Side-chain replacements at the interface between a nanobody and a UPF0102 protein

The target was the UPF0102 protein CMC5_084890 from Myxococcota, or possibly one domain of it. Its binding site combined a stretch of β-strand with a neighbouring helix and loop.

Target sequence: MTTPYQQLGVRAECIVAEHLTANGLRILGRNIRVGRIEIDIVAQDEHVIAIIEVRTRGPGSYVRPLDSIDSRKRARLRRAGTILWERSFSRISEVTRMRFDVAAVHFQPDAATIEYIKAAF

Starting nanobody (VHH) sequence: EVQLVESGGGLVQPGGSLRLSCAASGFSISTYAMGWFRQAPGQEREFVALISSDGSGTDYSDSARGRFTISRDNAKNTVYLQMNSLKPEDTGVYFCAALKGGWYLAPDLYDYWGQGTQVTVSS

Structure prediction before any mutation:
């Protein structure tokens, strides 16, 4: 049984996945473990592999998406992305680089909005 | 002992159909995403189809979309691949794989693999 907080996270990831697909990205994986680090979404944007971190906000609170991810988490995601690149993508000629994006989903009583930052770190 | 055992492969004419099964033992597939991959001689394993642990999401390779259907039966601890309109380029060894939690289109992160079942599409 998931908690209400965990349900917000699941909803947020679904919203981001729909957003990515609507913007022409192909989702390659979700909730992927690389070592002990979990990547929320991996997607392909033309020649770029995007590693996407999903953040959630409840009603009445706002923090800029990059401010919500501390430097230790960013370093861990970069490390996980490097490992994934070497294992999965380095030999694919159509893919030339990776980037790290942040998607902040803001839940209001009647709506949810996305603030999406390409190449956030 | 964890095992995935594929069955249902064989020789079939172009345009024909096959239904592959993958029976799991030693663990419950209910918390695993399940995938089918295939490998032709001299090639790397390539993604064919996947189904999320709760069955709500499926994805297919471009070559499989519209022709193949992945499904799961958690009560029988089994995953299936219905293959219709088979073509010679579908020939290869088909592997079942399991990934706990999330899902991924490449083979690199899968926890368990079957031994494979041969599918040959030839006149």
């Amino acid at each position: 049984m998931t908690t209400p907080y965990q349900q917000l996270g699941v909803r947020a990831e679904c919203i981001v996945a729909e957003h990515l697909t609507a913007n022409g990205l192909r989702i390659l994986g979700r909730n992927i473990r690389v070592g002990r680090i979990e990547i929320d979404i991996v997607a392909q944007d033309e020649h770029v592999i995007a590693i996407i971190e999903v953040r959630t906000r409840g009603p009445g609170s706002y923090v800029r998406p990059l401010d919500s991810i501390d430097s230790r988490k960013r370093a861990r995601l970069r490390r996980a992305g490097t490992i994934l690149w070497e294992r999965s993508f380095s030999r694919i000629s159509e893919v030339t680089r990776m980037r790290f994006d942040v998607a902040a989903v803001h839940f209001q009583p009647d709506a949810a909005t996305i603030e999406y930052i390409k190449a956030a770190f | 002992e964890v095992q995935l055992v594929e069955s249902g492969g064989g020789l079939v004419q172009p345009g024909g159909s096959l239904r592959l099964s993958c029976a799991a033992s030693g663990f419950s597939i209910s918390t695993y995403a399940m995938g089918w991959f295939r490998q032709a001689p001299g090639q790397e394993r390539e993604f064919v189809a996947l189904i999320s642990s709760d069955g709500s999401g499926t994805d297919y390779s471009d070559s499989a979309r519209g022709r193949f259907t992945i499904s799961r039966d958690n009560a029988k601890n089994t995953v299936y691949l219905q293959m219709n309109s088979l073509k010679p380029e579908d020939t290869g060894v088909y592997f079942c794989a399991a990934l706990k939690g999330g899902w991924y289109l490449a083979p690199d992160l899968y926890d368990y693999w079957g031994q494979g079942t041969q599918v040959t599409v030839s006149s």

Residues are numbered sequentially, without an antibody scheme. On the target, the strand region spanned Arg26 to Val34, the helix contributed Ile83, Leu84, Arg87, Ser88, Phe89 and Arg91, and the loop supplied Ile92. The starting nanobody engaged this surface mainly through CDR3 residues Trp103, Tyr104, Leu105, Asp108 and Leu109. Each variant was made from, and compared with, the best design so far, termed the current lead. All structures and binding effects described here were predicted computationally rather than measured.

(1) Y104F with A106W was predicted to be neutral. In the binder, Phe104 lost the tyrosine's hydrogen bond to target Ser88 but kept its packing and added Leu28. Ala106 had only grazed target Ser88, whereas Trp106 reached Leu28, Phe89 and Ile92. A loss and a gain may have cancelled, and the starting design remained the current lead.

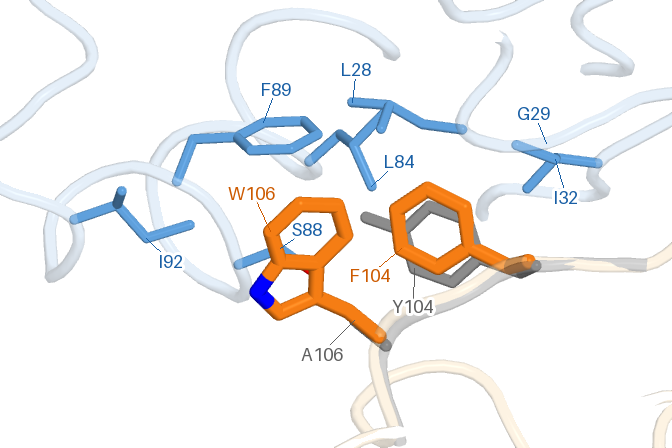
Y104F and A106W near target Leu28, Ser88, Phe89 and Ile92, with old side chains gray, new ones orange and target residues blue. Each close-up shows one of several predicted models, with close polar atoms joined by dashes; a bond that most other predictions lack is treated as absent in the text.

(2) W103T ranked far lower. The binder's Trp103 had lain along target Ile27, Leu28, Gly29 and Arg30, with a main-chain hydrogen bond to Arg30. The variant could not be placed reliably, perhaps because threonine was too short to provide any substitute for the indole's packing.

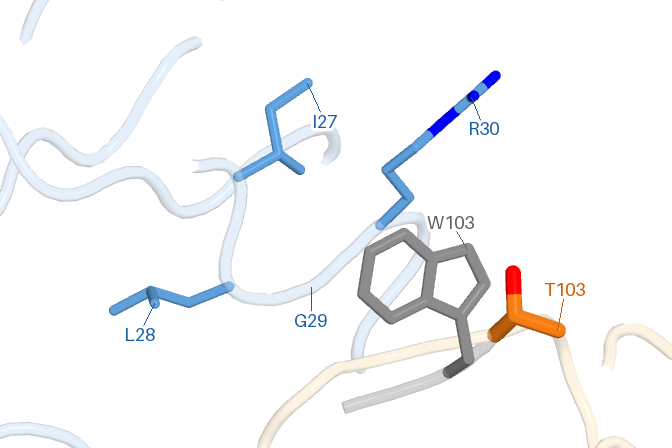
W103T superimposed on the earlier pose, beside target Ile27 to Arg30.

(3) Combining Y104H and D108E was predicted to be strongly deleterious. Binder Tyr104 and Asp108 had both hydrogen-bonded to target Ser88, with the tyrosine ring among Ile32, Leu84 and Phe89. No dependable complex emerged. Polar histidine may have suited that hydrophobic patch poorly, but the two replacements were not tested separately.

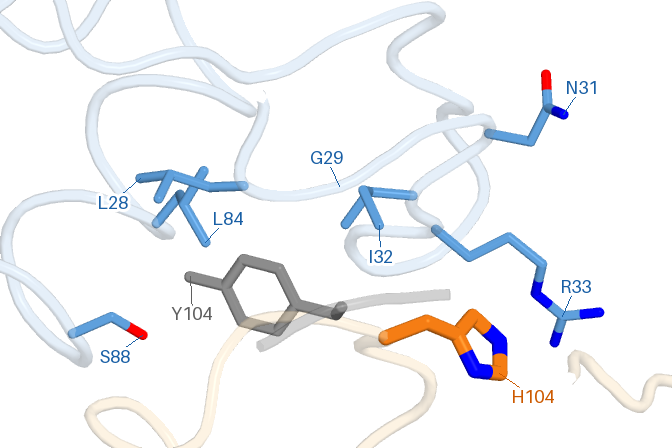
Y104H with target Leu28, Ile32, Leu84 and Ser88.

(4) L105V was predicted to boost binding greatly, and this variant became the current lead. Leucine and valine both rested against target Leu28 and shared a main-chain hydrogen bond with it, so the contacts did not explain the gain. One possibility is that β-branched valine favored the extended backbone needed to pair with a strand.

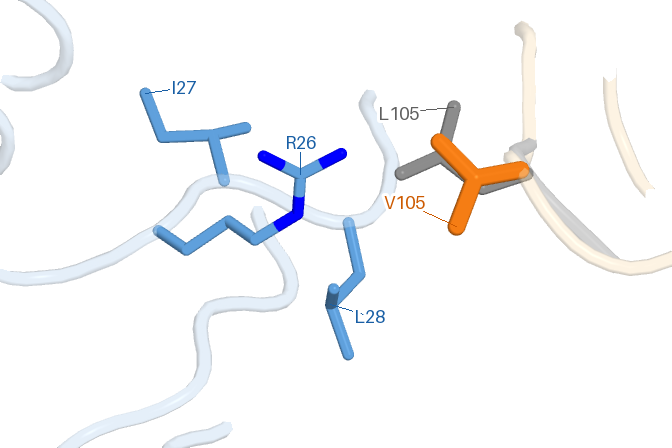
L105V beside target Arg26, Ile27 and Leu28.

(5) The Y104W variant ranked lower. Tryptophan reached additional target residues, Gly29, Val42 and Leu84, but gave up the hydrogen bond to Ser88, while binder Leu109 lost contact with target Leu84. The broader ring apparently did not make up for these losses.

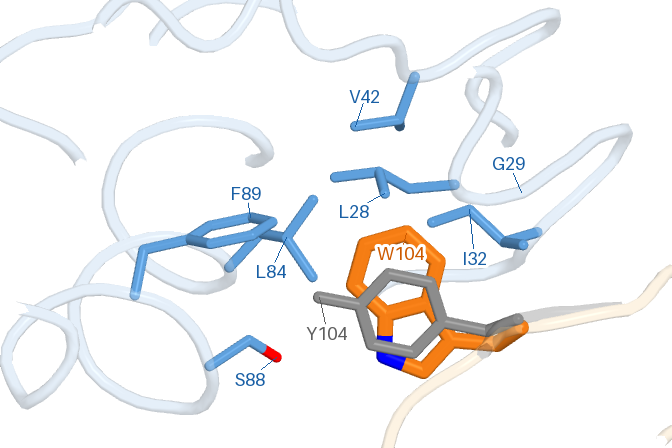
Y104W among target Gly29, Ile32, Val42, Leu84 and Ser88.

(6) Together, V105T and L109Y were predicted to diminish binding sharply. In the current lead, Val105 touched target Leu28, and Leu109 lay against target Leu84 and Arg87. The variant had no reliable binding geometry. Each replacement brought a hydroxyl group into a largely nonpolar contact, and tyrosine also added bulk, so either could have been responsible.

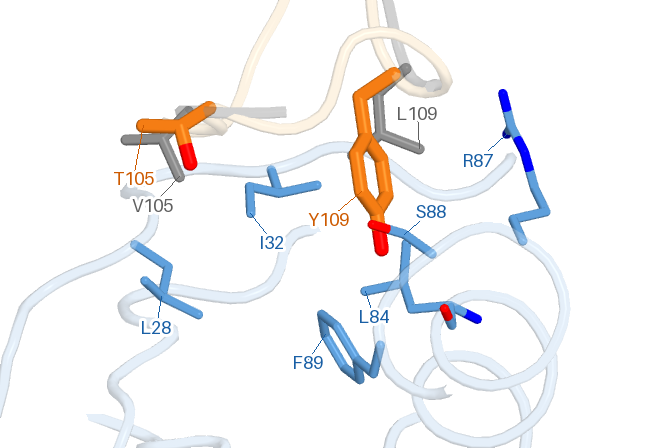
V105T and L109Y overlaid on the earlier pose, with target Leu28, Leu84 and Arg87.

(7) L109E ranked far below the current lead. It removed the leucine that had met target Leu84 and Arg87, and the complex could no longer be modelled with confidence. Although glutamate might in principle pair with Arg87, the cost of placing a charge beside Leu84 probably dominated.

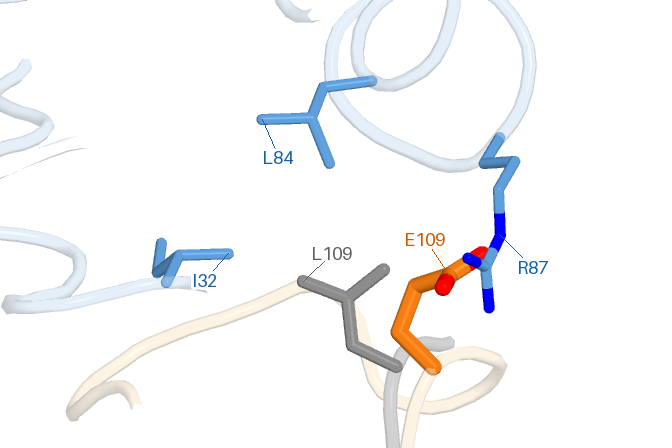
L109E superimposed on the earlier pose, near target Ile32, Leu84 and Arg87.

(8) A deleterious effect was predicted for Y104V. Valine retained target Ile32 and Phe89 and touched Gly29, but no longer reached Leu28 or Ser88. Binder Asp108 also lost its hydrogen bond to Ser88. A short aliphatic side chain seemed to span the gap between strand and helix less well than tyrosine.

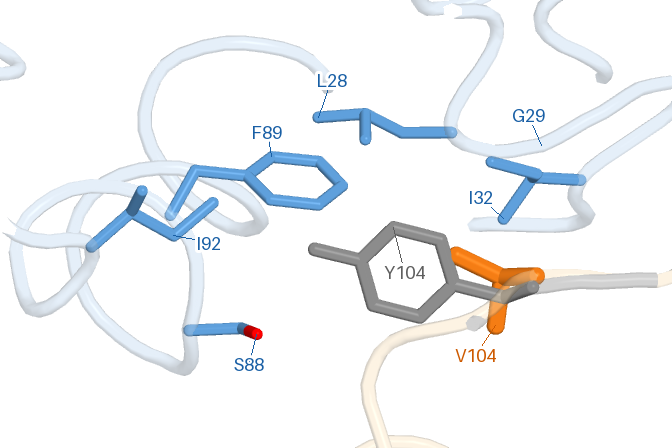
Y104V with target Leu28, Gly29, Ile32, Ser88 and Phe89.

(9) D108I was predicted to be highly deleterious. Binder Asp108 had held the target helix through a backbone hydrogen bond to Arg87, a hydrogen bond to Ser88 and a salt bridge with Arg91. No convincing pose was obtained with isoleucine, which presumably removed the carboxylate's interactions without supplying adequate packing in return.

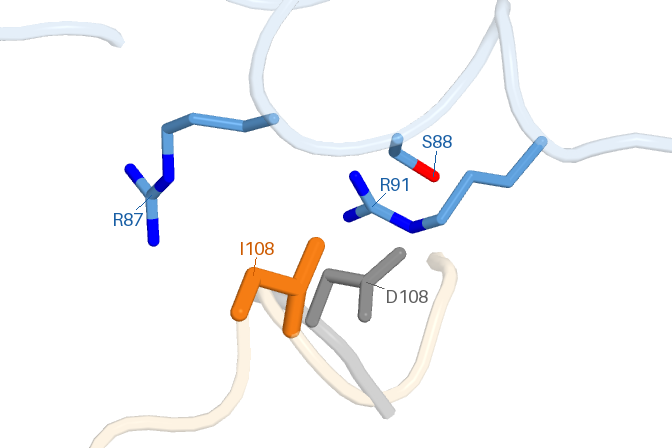
D108I overlaid on the earlier pose, beside target Arg87, Ser88 and Arg91.

(10) With L109W, the design ranked far lower. Tryptophan kept the contacts with target Leu84 and Arg87, added Ile32 and Val34, and hydrogen-bonded to Ser88. Binder Tyr104 gained target Leu84, while binder Asp108 lost its packing against Ser88. These mostly added contacts did not account for the outcome, although crowding was a possible cause.

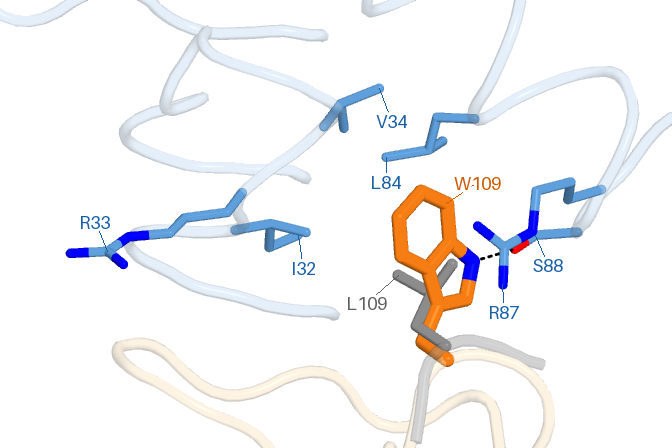
L109W among target Ile32, Val34, Leu84, Arg87 and Ser88.

(11) The CDR3 replacement G102S was predicted to diminish binding severely. Binder Gly102 had formed a main-chain hydrogen bond with target Asn31, and the serine variant's placement was uncertain. This close approach may have required glycine's lack of a side chain or its unusual backbone freedom.

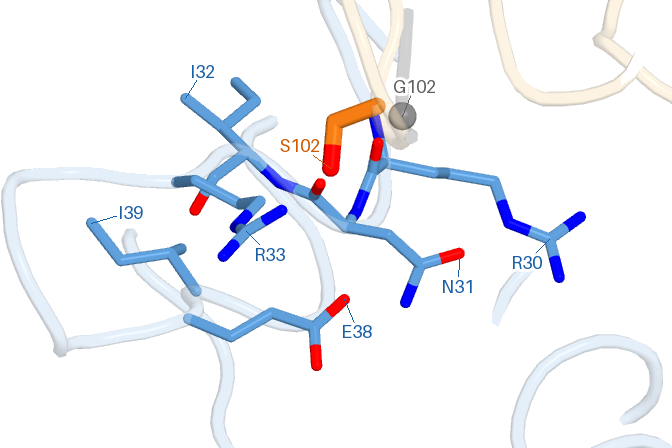
G102S superimposed on the earlier pose, near target Arg30, Asn31 and Ile32.

(12) A106F ranked higher and was carried forward alongside L105V. Where alanine had scarcely reached target Ser88, phenylalanine covered Ser88, Phe89 and Ile92, probably burying hydrophobic surface at the end of the helix. In the binder framework, Glu44 gained a salt bridge with target Arg91, and Tyr60 a backbone hydrogen bond to target Arg26. In exchange, Tyr104 lost contact with target Leu28 and Phe89, and Asp108 lost its backbone hydrogen bond to target Arg87.

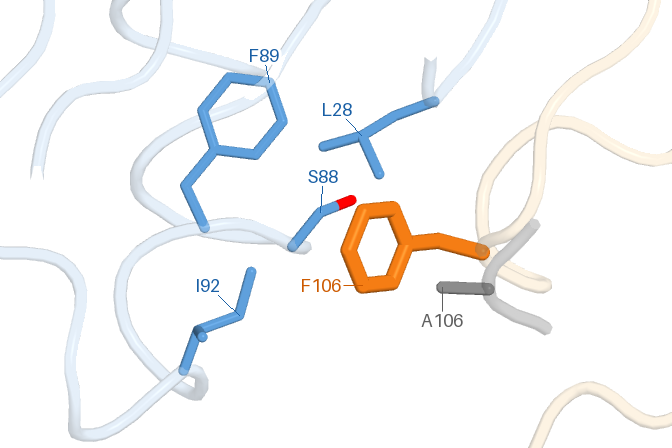
A106F beside target Leu28, Ser88, Phe89 and Ile92.

(13) For F106W, the prediction was strongly deleterious. Tryptophan kept the phenylalanine's partners and added target Leu28, but the salt bridge between binder Asp108 and target Arg91 disappeared. The larger ring may have disturbed its neighbours. Trp106 had been tolerated in variant 1, but there it replaced alanine in a different CDR3 context.

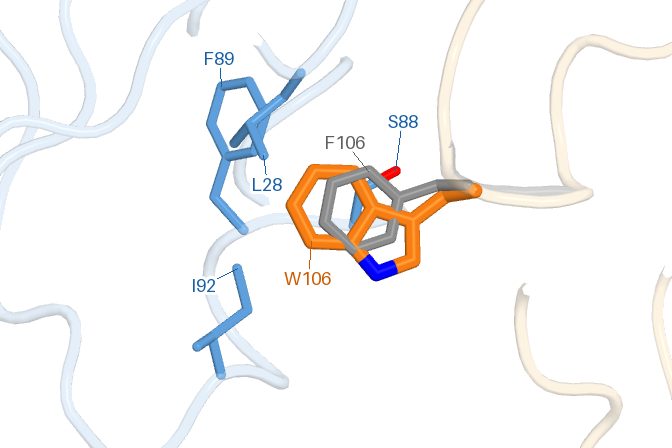
F106W with target Leu28, Ser88, Phe89 and Ile92.

(14) G57Y with D108F was predicted to be beneficial, and both replacements entered the current lead. Binder position 57, in CDR2, made no persistent target contact before or after. Phe108 surrendered the aspartate's polar bonds to target Ser88 and Arg91 and instead lay against Ile83, Leu84 and Arg87. A flat ring may have covered this helical surface in a way isoleucine could not, although the paired change left its contribution unproven.

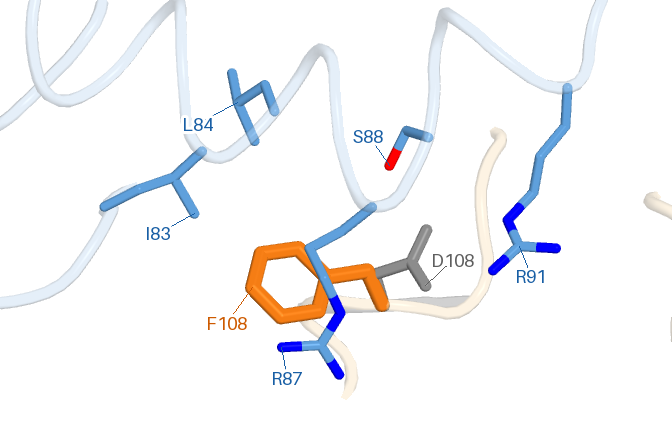
D108F beside target Ile83, Leu84, Arg87, Ser88 and Arg91.

(15) The variant carrying V105I and F108G ranked lower. Binder Ile105 preserved valine's interactions with target Leu28, whereas Gly108 lost Ile83 and Leu84 and only brushed Arg87. Binder Tyr60 and Asp62 also lost their respective hydrogen bond and salt bridge to target Arg26. Removal of the ring was the likelier cause, but it was not isolated.

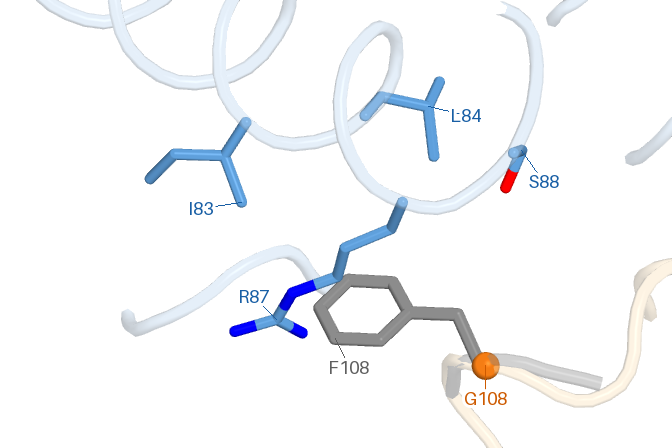
F108G near target Ile83, Leu84, Arg87 and Ser88.

(16) V105E was predicted to diminish binding greatly. Valine's packing and main-chain hydrogen bond with target Leu28 both vanished, the glutamate found no stable partner, and the nanobody shifted on the target. A charged group was probably incompatible with this close, nonpolar contact.

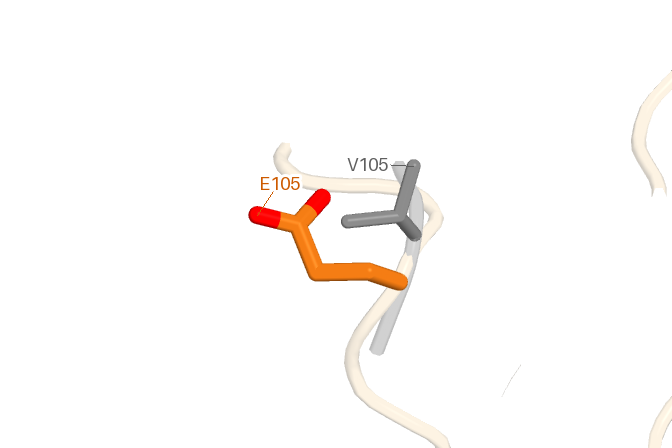
V105E with the previous binder overlaid on the new pose and no target residue near enough to be drawn.

(17) W103E ranked about level with the current lead and was not retained. Glutamate lost the indole's packing along the target strand but kept the main-chain hydrogen bond to Arg30 and added a salt bridge with it. Binder Tyr57 also came against Arg30, while binder Asp62 lost its salt bridge to target Arg26. Charge pairing may have offered compensation unavailable to threonine, although W103T was tested in an earlier background.

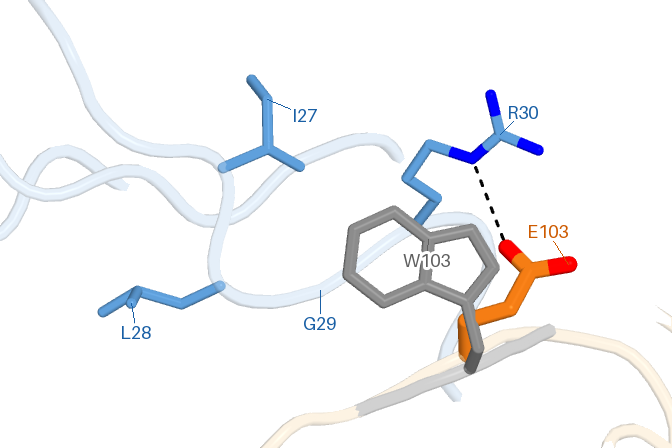
W103E alongside target Ile27, Leu28, Gly29 and Arg30.

(18) A neutral effect was predicted for F106R, leaving the current lead unchanged. Arginine lost contact with target Leu28 and Ile92, but still lay against Ser88 and Phe89 and hydrogen-bonded to the Ser88 backbone. Its aliphatic stem and polar tip together apparently substituted for the ring.

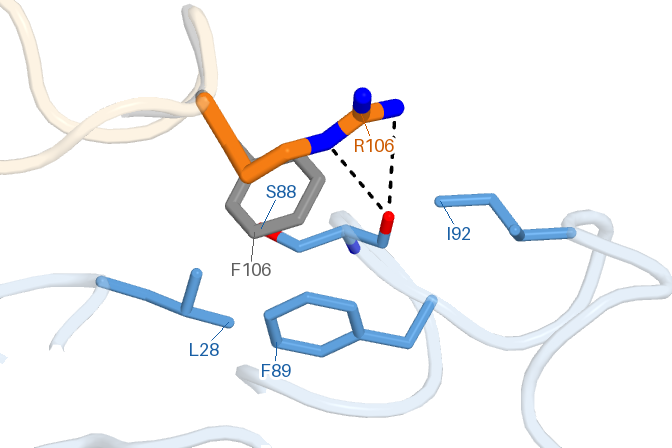
F106R near target Leu28, Ser88, Phe89 and Ile92.

The best design overall was variant 14, which carried G57Y, L105V, A106F and D108F. It ranked far higher than the starting nanobody, and its interface was predicted with confidence.

Final sequence: EVQLVESGGGLVQPGGSLRLSCAASGFSISTYAMGWFRQAPGQEREFVALISSDGSYTDYSDSARGRFTISRDNAKNTVYLQMNSLKPEDTGVYFCAALKGGWYVFPFLYDYWGQGTQVTVSS

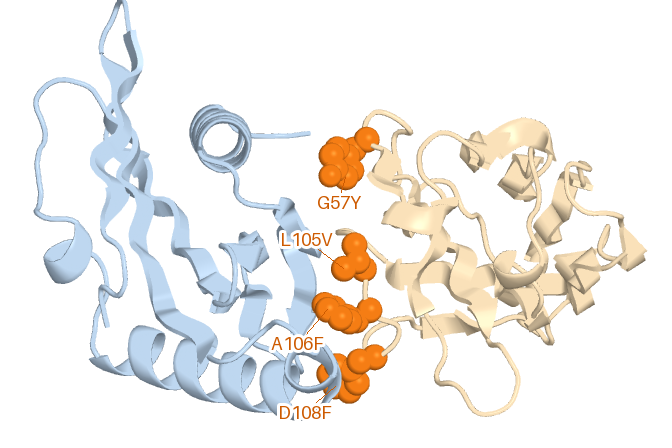
The final complex, with the target pale blue, the binder pale orange and side chains that differ from the start shown as orange spheres.

Overall, the predictions favored a CDR3 that paired its backbone with the target strand while presenting hydrophobic side chains to the helix. Binder Gly102, Trp103 and Val105 provided that pairing, with target Asn31, Arg30 and Leu28 respectively. Glycine was preferred at 102 and compact, nonpolar valine at 105, while 103 accepted either a broad ring or a glutamate able to reach Arg30. Tyrosine suited 104, where it combined packing with a hydrogen bond to target Ser88. Phenylalanine was favored at 106, with arginine comparable, and probably at 108, while leucine was best at 109. At the periphery, binder Glu44 paired with target Arg91, and binder Asp59 and Asp62 with target Arg26, although these acidic positions were never varied.

The predictions disfavored glutamate at 105 or 109, serine at 102, threonine at 103, valine at 104 and isoleucine at 108. They also argued against enlarging Tyr104, Phe106 or Leu109 to tryptophan, which in each case touched more of the target yet ranked lower.